Student: The target is a DUF2116 family Zn-ribbon domain-containing protein from Enterococcus.

Target sequence: MLDYTVVCTVCGTSFSATTKNEKYCSPSCRAAGAKRVREEWEQNSDYKAKQRQRMREKRKQEQAAMQQQRQMQRRKTNEASQREMELRKKQRLEETRKKAAQGELSALQDLAFEKGDTLEYWRLYKEQILESEREFNYVGRHLVSGIDVHEENFEHLVVEQIENERRQKKENGNAKRNSEMV

Starting binder: MTKEEKRLMTKWLYYVAKGLVRMAIMLGASDEVKKEAKDLKREVEAYDVNMPSSILEDFKKRAKKLAKKI

This is the structural model for those sequences.
């Protein structure tokens, strides 16, 4: 009367047990029950792993979207700044052209510089200095790199010196590099 | 110096400084020399005829020294 009739949770077989809590009729069914519990646990862990993977992907997508939005905003800001700089440059050039049409020496000089006309640039520099000296009633030497602005060929001497110094720097740079190698 | 004399000397110094800046760039002078020339030009542009004329004499001395460095 101390034996209980219980049903095996694996095979469904009724069997006599010494306790009501007995789940398995045999060592074989006990092993099968343990396997079932292990497999259920593994499936749940796989689901959680897949869920963690989906959340990781979502966070990566959100970070990529935010980074792309920041990059697009920086590009828009840079483009606006570039357009503003170009507009200011165009307005300054147009103002310079208007002043040059009126004969303003400083504006004519700026246009010569924009064209890369170095000889005309220094010729106009000379004219501005001489005009200023007449207005100021000043008589004296004015040297630009050792060349007096009052020299008849001032602008040619200045251009020649600029070309010579550029040539000298190139030769000195090459000589220094070669000397360091020896 | 009168205010008109200051104005005319400032105009003359402006052209001098403008030329020194350009020559320093075209000759590839050191960054220190180019900065010194640009500073002189900026200070001449900021000069006001209500300021002492000794400042103009200082500009003139600096322009002479700078021309020798270039």
């Amino acid at each position: 009367m101390l034996d209980y009739t219980v049903v095996c949770t694996v095979c469904g077989t009724s069997f006599s047990a010494t306790t009501k809590n007995e789940k398995y009729c045999s060592p074989s069914c006990r092993a099968a029950g343990a396997k079932r519990v292990r497999e259920e646990w593994e499936q749940n862990s796989d689901y959680k792993a897949k869920q963690r993977q989906r959340m990781r992907e979502k966070r990566k997508q959100e970070q990529a979207a935010m980074q792309q939005q920041r990059q697009m905003q920086r590009r828009k800001t840079n483009e606006a700044s570039q357009r503003e700089m170009e507009l200011r440059k165009k307005q300054r050039l147009e103002e310079t052209r208007k002043k040059a049409a009126q004969g303003e020496l400083s504006a004519l000089q700026d246009l010569a510089f924009e064209k890369g006309d170095t000889l005309e640039y220094w010729r106009l520099y000379k004219e501005q200095i001489l005009e200023s000296e007449r207005e100021f009633n000043y008589v004296g030497r004015h040297l630009v790199s050792g060349i007096d602005v009052h020299e008849e060929n001032f602008e040619h001497l200045v251009v020649e010196q600029i070309e010579n110094e550029r040539r000298q720097k190139k030769e000195n740079g090459n000589a220094k590099r070669n000397s360091e190698m020896v | 110096m009168t205010k008109e004399e200051k104005r005319l000397m400032t105009k003359w110094l402006y052209y001098v400084a403008k030329g020194l800046v350009r020559m320093a760039i075209m000759l590839g002078a050191s960054d220190e020399v180019k900065k010194e020339a640009k500073d002189l030009k900026r200070e001449v542009e900021a000069y006001d005829v209500n300021m002492p004329s000794s400042i103009l004499e200082d500009f003139k001395k600096r322009a002479k020294k700078l021309a020798k460095k270039i």

Tutor: Every structure and change in binding here is predicted rather than measured.

Student: What does Met23Lys do to the binder?

Tutor: Predicted binding is about the same, so the start remains the working design. Met23, on the binder's first helix, lies against the target's Trp122, Val144, Ser145, Val158 and Ile162. In a shifted pose, lysine keeps Trp122 and Val144 and hydrogen-bonds to the Val144 backbone, perhaps offsetting the lost packing.

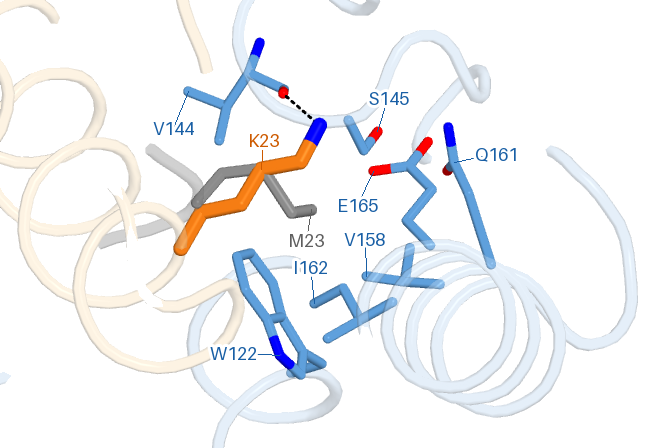
Met23Lys, with the old side chain gray, the new one orange, and target residues including Trp122, Val144 and Ile162 blue. Each close-up shows one of several predicted models, with close polar atoms joined by dashes; the text counts only contacts that most of the models share.

Student: And Trp12Asn + Lys60Asp?

Tutor: This candidate is a comparable predicted binder and is set aside. Trp12, on the first helix, rests on the target's Ser132 and Tyr138, whereas asparagine only grazes the surface. On the third helix, neither lysine nor aspartate at 60 does more than brush Tyr138.

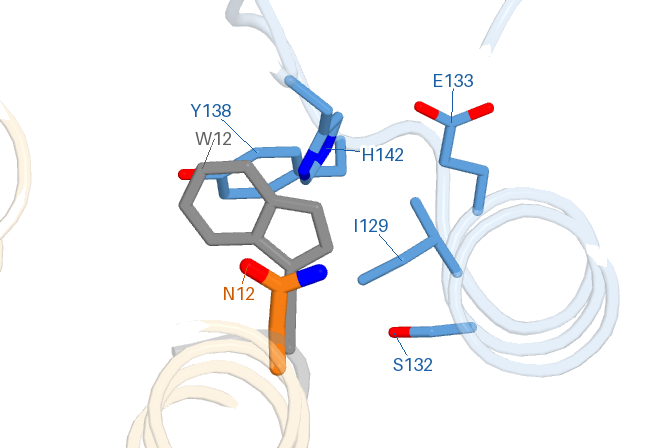
Trp12Asn beside the target's Ser132, Tyr138 and His142.

Student: What about Gly19Tyr + Arg22Leu?

Tutor: It is a far poorer predicted binder. Gly19 sits just within reach of the target's Trp122 and Tyr125, and Arg22 lies against its Phe113, Tyr121 and Trp122. Tyrosine might crowd this aromatic patch, or leucine cover it badly, but the candidate cannot be placed reliably enough to tell.

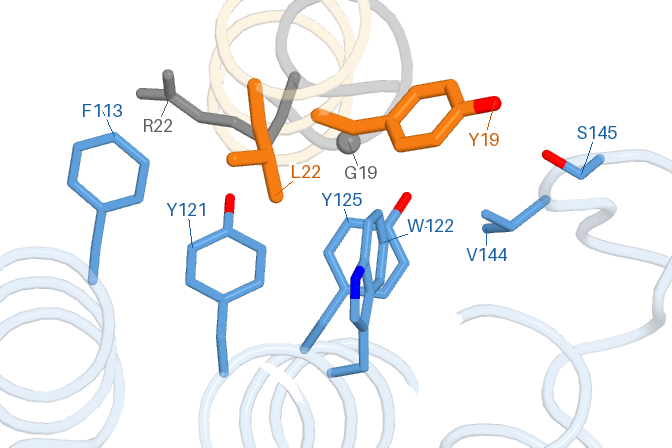
Gly19Tyr + Arg22Leu with the target's Phe113, Tyr121, Trp122 and Tyr125.

Student: How does Met23Gln + Ala24Gly fare?

Tutor: The pair makes a poorer predicted binder, with no dependable pose. Glutamine brings polarity to methionine's greasy site, though lysine is tolerated there. Ala24 has no lasting target contact, but glycine could loosen the helix. Either mutation may be responsible.

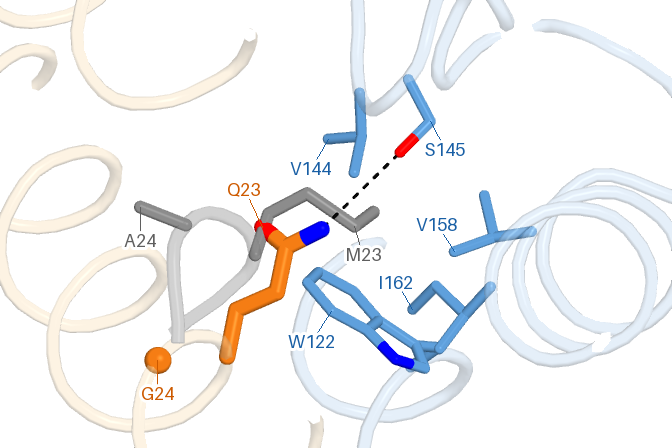
Met23Gln + Ala24Gly near the target's Trp122, Val144 and Ile162.

Student: What happens with Val16Tyr + Met26Phe?

Tutor: Predicted binding hardly moves, and the working design stays. Val16 rests on the target's His142, while tyrosine only skims Tyr125 and Leu143. Met26 nestles among the target's Phe113, Thr118, Trp122 and Ile162; phenylalanine meets Arg166 instead. The pose shifts, and new contacts from binder Arg7, Leu8 and Trp12 may compensate.

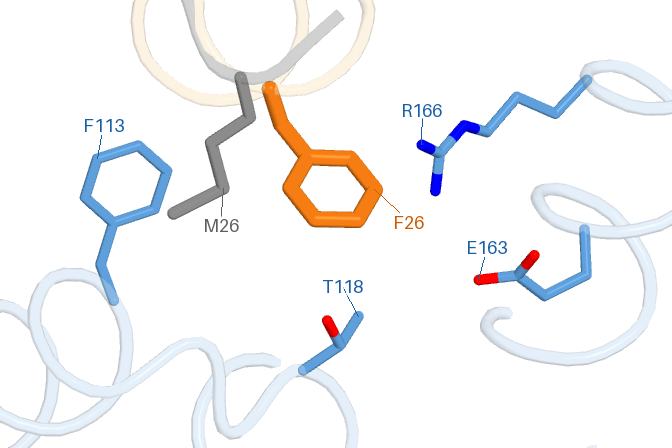
Met26Phe near the target's Phe113, Thr118 and Arg166, with the old binder overlaid on the new pose.

Student: And Leu8Ile + Leu27Glu?

Tutor: That gives a much poorer predicted binder. Leu8 touches the target's Glu135 and Phe136, and Leu27 its Ile162 and Glu165. Glutamate at 27 could be repelled by Glu165, but the new pose is uncertain, and isoleucine may contribute too.

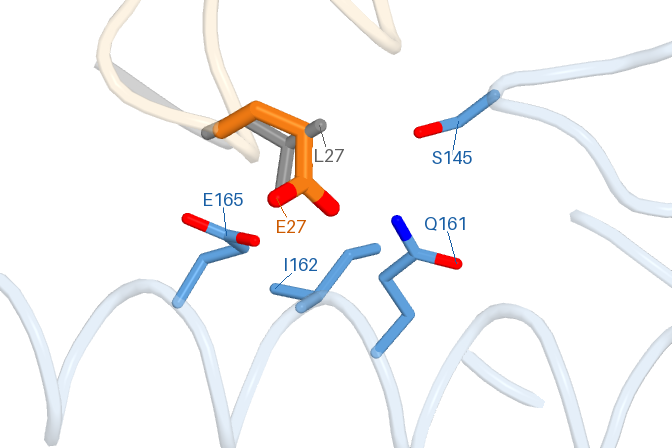
Leu27Glu near the target's Ile162 and Glu165, with the candidate overlaid on the earlier pose.

Student: What comes of Val16Phe + Lys18Thr?

Tutor: This is a poorer predicted binder, with no trustworthy placement. Lys18 hydrogen-bonds to the target's Ser106 and Gln109 and forms a salt bridge with Asp110, which short, neutral threonine probably cannot replace. Phenylalanine may also fit badly where valine meets the target's His142.

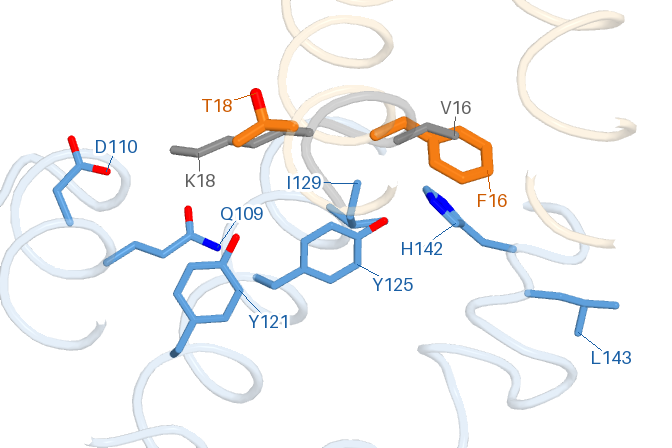
Val16Phe + Lys18Thr with the target's Gln109, Asp110 and His142.

Student: What does Lys60Glu do?

Tutor: It yields a better predicted binder, which becomes the working design. Lysine hardly engages the target's Tyr138, but glutamate hydrogen-bonds to it. The earlier aspartate, alongside Trp12Asn, makes no such bond, so reach may matter as well as charge.

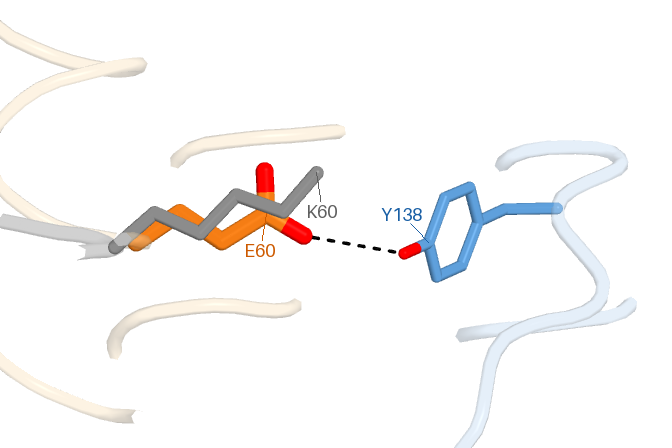
Lys60Glu beside the target's Tyr138.

Student: How about Leu8Lys + Leu27Val?

Tutor: The result is a better predicted binder, and both mutations carry forward. Lys8 keeps leucine's packing against the target's Glu135 and Phe136 and adds a hydrogen bond to the Glu135 backbone. Val27 still meets the target's Ile162 and Glu165, though here it loses Gln161 and a backbone bond to Lys169. Binder Trp12 also gains contact with target Phe136, and the Met26 backbone with target Arg166. Neither mutation can be credited alone.

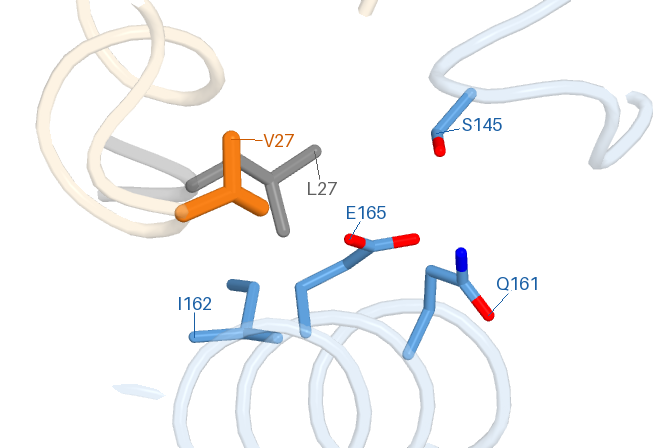
Leu27Val with the target's Gln161, Ile162 and Glu165.

Student: And Met9Ile + Trp12Asn?

Tutor: This candidate is a far poorer predicted binder. Isoleucine mostly loses methionine's contact with the target's Phe136. Asparagine hydrogen-bonds to target Ser132 but gives up tryptophan's packing on Phe136 and Tyr138, and binder Glu60 loses its bond to Tyr138. Since the earlier candidate tolerates Trp12Asn, the cost may come from Met9Ile or from disrupting contacts gained since.

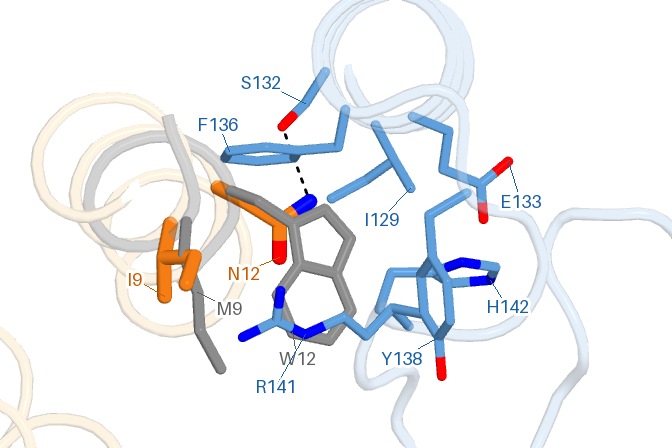
Met9Ile + Trp12Asn near the target's Ser132, Phe136 and Tyr138.

Student: What about Trp12Tyr + Val49Pro?

Tutor: Predicted binding is essentially unchanged, so neither is kept. Tyrosine holds on to the target's Tyr138 and trades Ser132 and Phe136 for Glu133, suggesting another aromatic ring can serve. Binder position 49, in a loop, has no stable target contact either way.

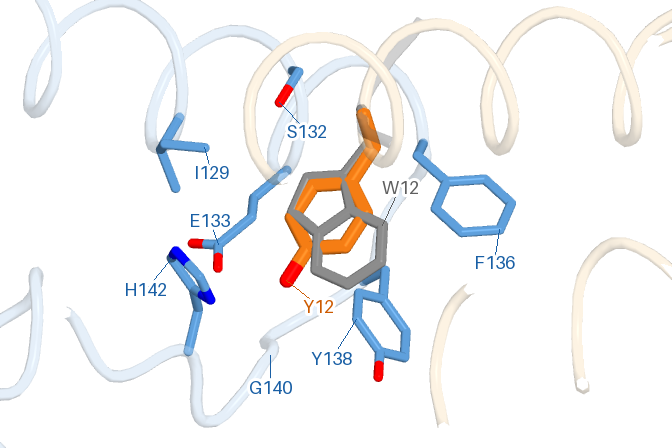
Trp12Tyr with the target's Glu133, Phe136 and Tyr138.

Student: How does Lys11Arg + Gly19Ile compare?

Tutor: It is a similar predicted binder and is not adopted. Arginine loses Lys11's salt bridge to the target's Glu135, while isoleucine, in a shifted pose, settles against its Tyr121, Trp122 and Tyr125. Gains and losses may cancel, and position 19 evidently need not be glycine.

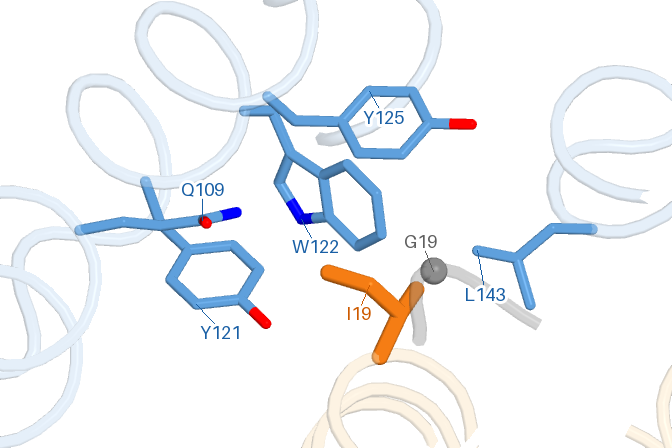
Gly19Ile beside the target's Tyr121, Trp122 and Tyr125.

Student: And Ser53Ala?

Tutor: The prediction stays about level, and serine remains. Neither side chain at this third-helix position consistently touches the target.

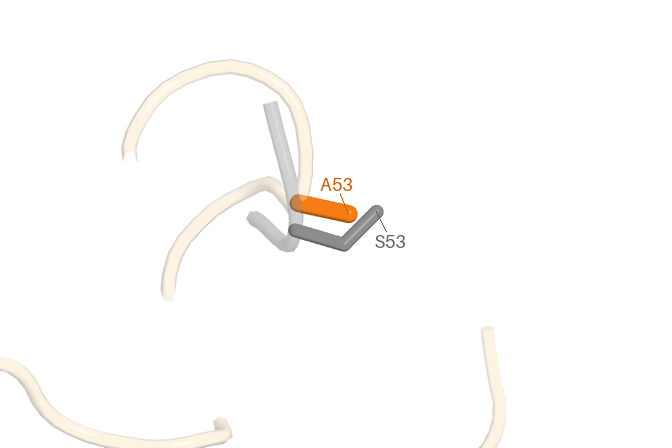
Ser53Ala, with no target residue near enough to draw.

Student: What happens with Met23Leu + Lys34Leu?

Tutor: Together they give a better predicted binder, the new working design. Leu23 touches less of the target than methionine but retains Trp122, Val144 and Ile162, which may suit its compact, nonpolar shape. Binder Arg22 gains a salt bridge to target Asp110 and binder Ile25 meets target Phe113, while Lys18 loses its bond to target Gln109. Position 34, on the second helix, has no steady target contact before or after, but could act through the binder's fold, so the credit is unresolved.

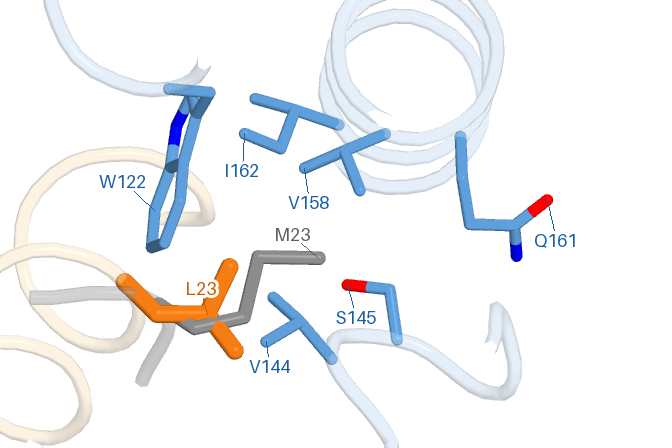
Met23Leu among the target's Trp122, Val144 and Ile162.

Student: And Arg22Thr + Leu23Ile?

Tutor: That is about as good a predicted binder, so the working design stands. Threonine loses the salt bridge to the target's Asp110 but stays on the aromatic patch and hydrogen-bonds to Tyr121, possibly an even exchange. Isoleucine keeps leucine's partners and adds the target's Ser145.

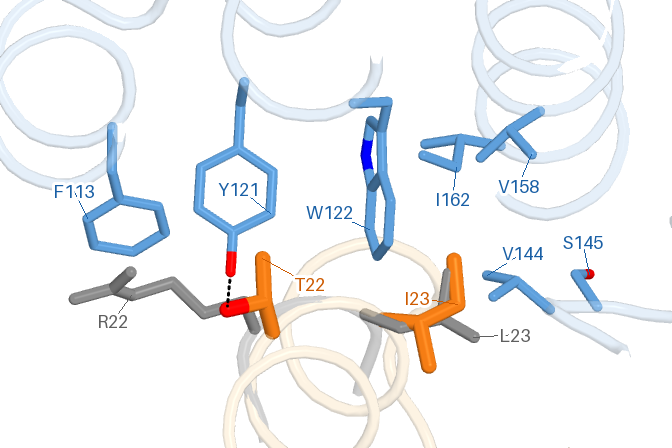
Arg22Thr + Leu23Ile with the target's Phe113, Tyr121, Trp122 and Val144.

Student: Which design is best overall?

Tutor: The one carrying Leu8Lys + Met23Leu + Leu27Val + Lys34Leu + Lys60Glu, a far better predicted binder than the start.

Final sequence: MTKEEKRKMTKWLYYVAKGLVRLAIMVGASDEVLKEAKDLKREVEAYDVNMPSSILEDFEKRAKKLAKKI

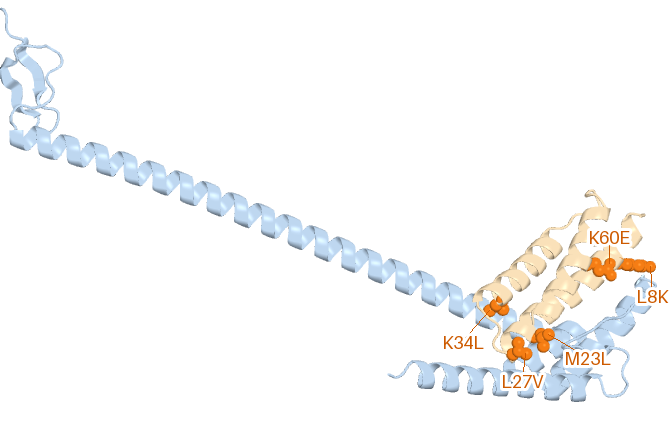
The final complex, with the target pale blue, the binder pale orange and the mutated side chains as orange spheres.

Student: What does this target want from a binder?

Tutor: The predictions favor a first helix that combines nonpolar packing with long polar side chains. At one end, Leu23, Ile25, Met26 and Val27 cover the target's surface around Phe113, Trp122, Val144 and Ile162. Midway, positively charged Lys18 and Arg22 pair with its Asp110, while Tyr15 and Val16 meet its Gln128 and His142, respectively. At the other end, Lys8 and Lys11 engage its Glu135, and Met9 and an aromatic residue at 12 cover the Phe136 and Tyr138 region. From the third helix, glutamate at 60 reaches Tyr138, the only gain traced to a single mutation.

The warnings are less certain because they come from paired mutations. The predictions disfavor an acid at 27 beside the target's Glu165, glycine at 24 with glutamine at 23, tyrosine at 19 with leucine at 22, losing Lys18 while enlarging 16, and stripping the packing from 9 and 12 together.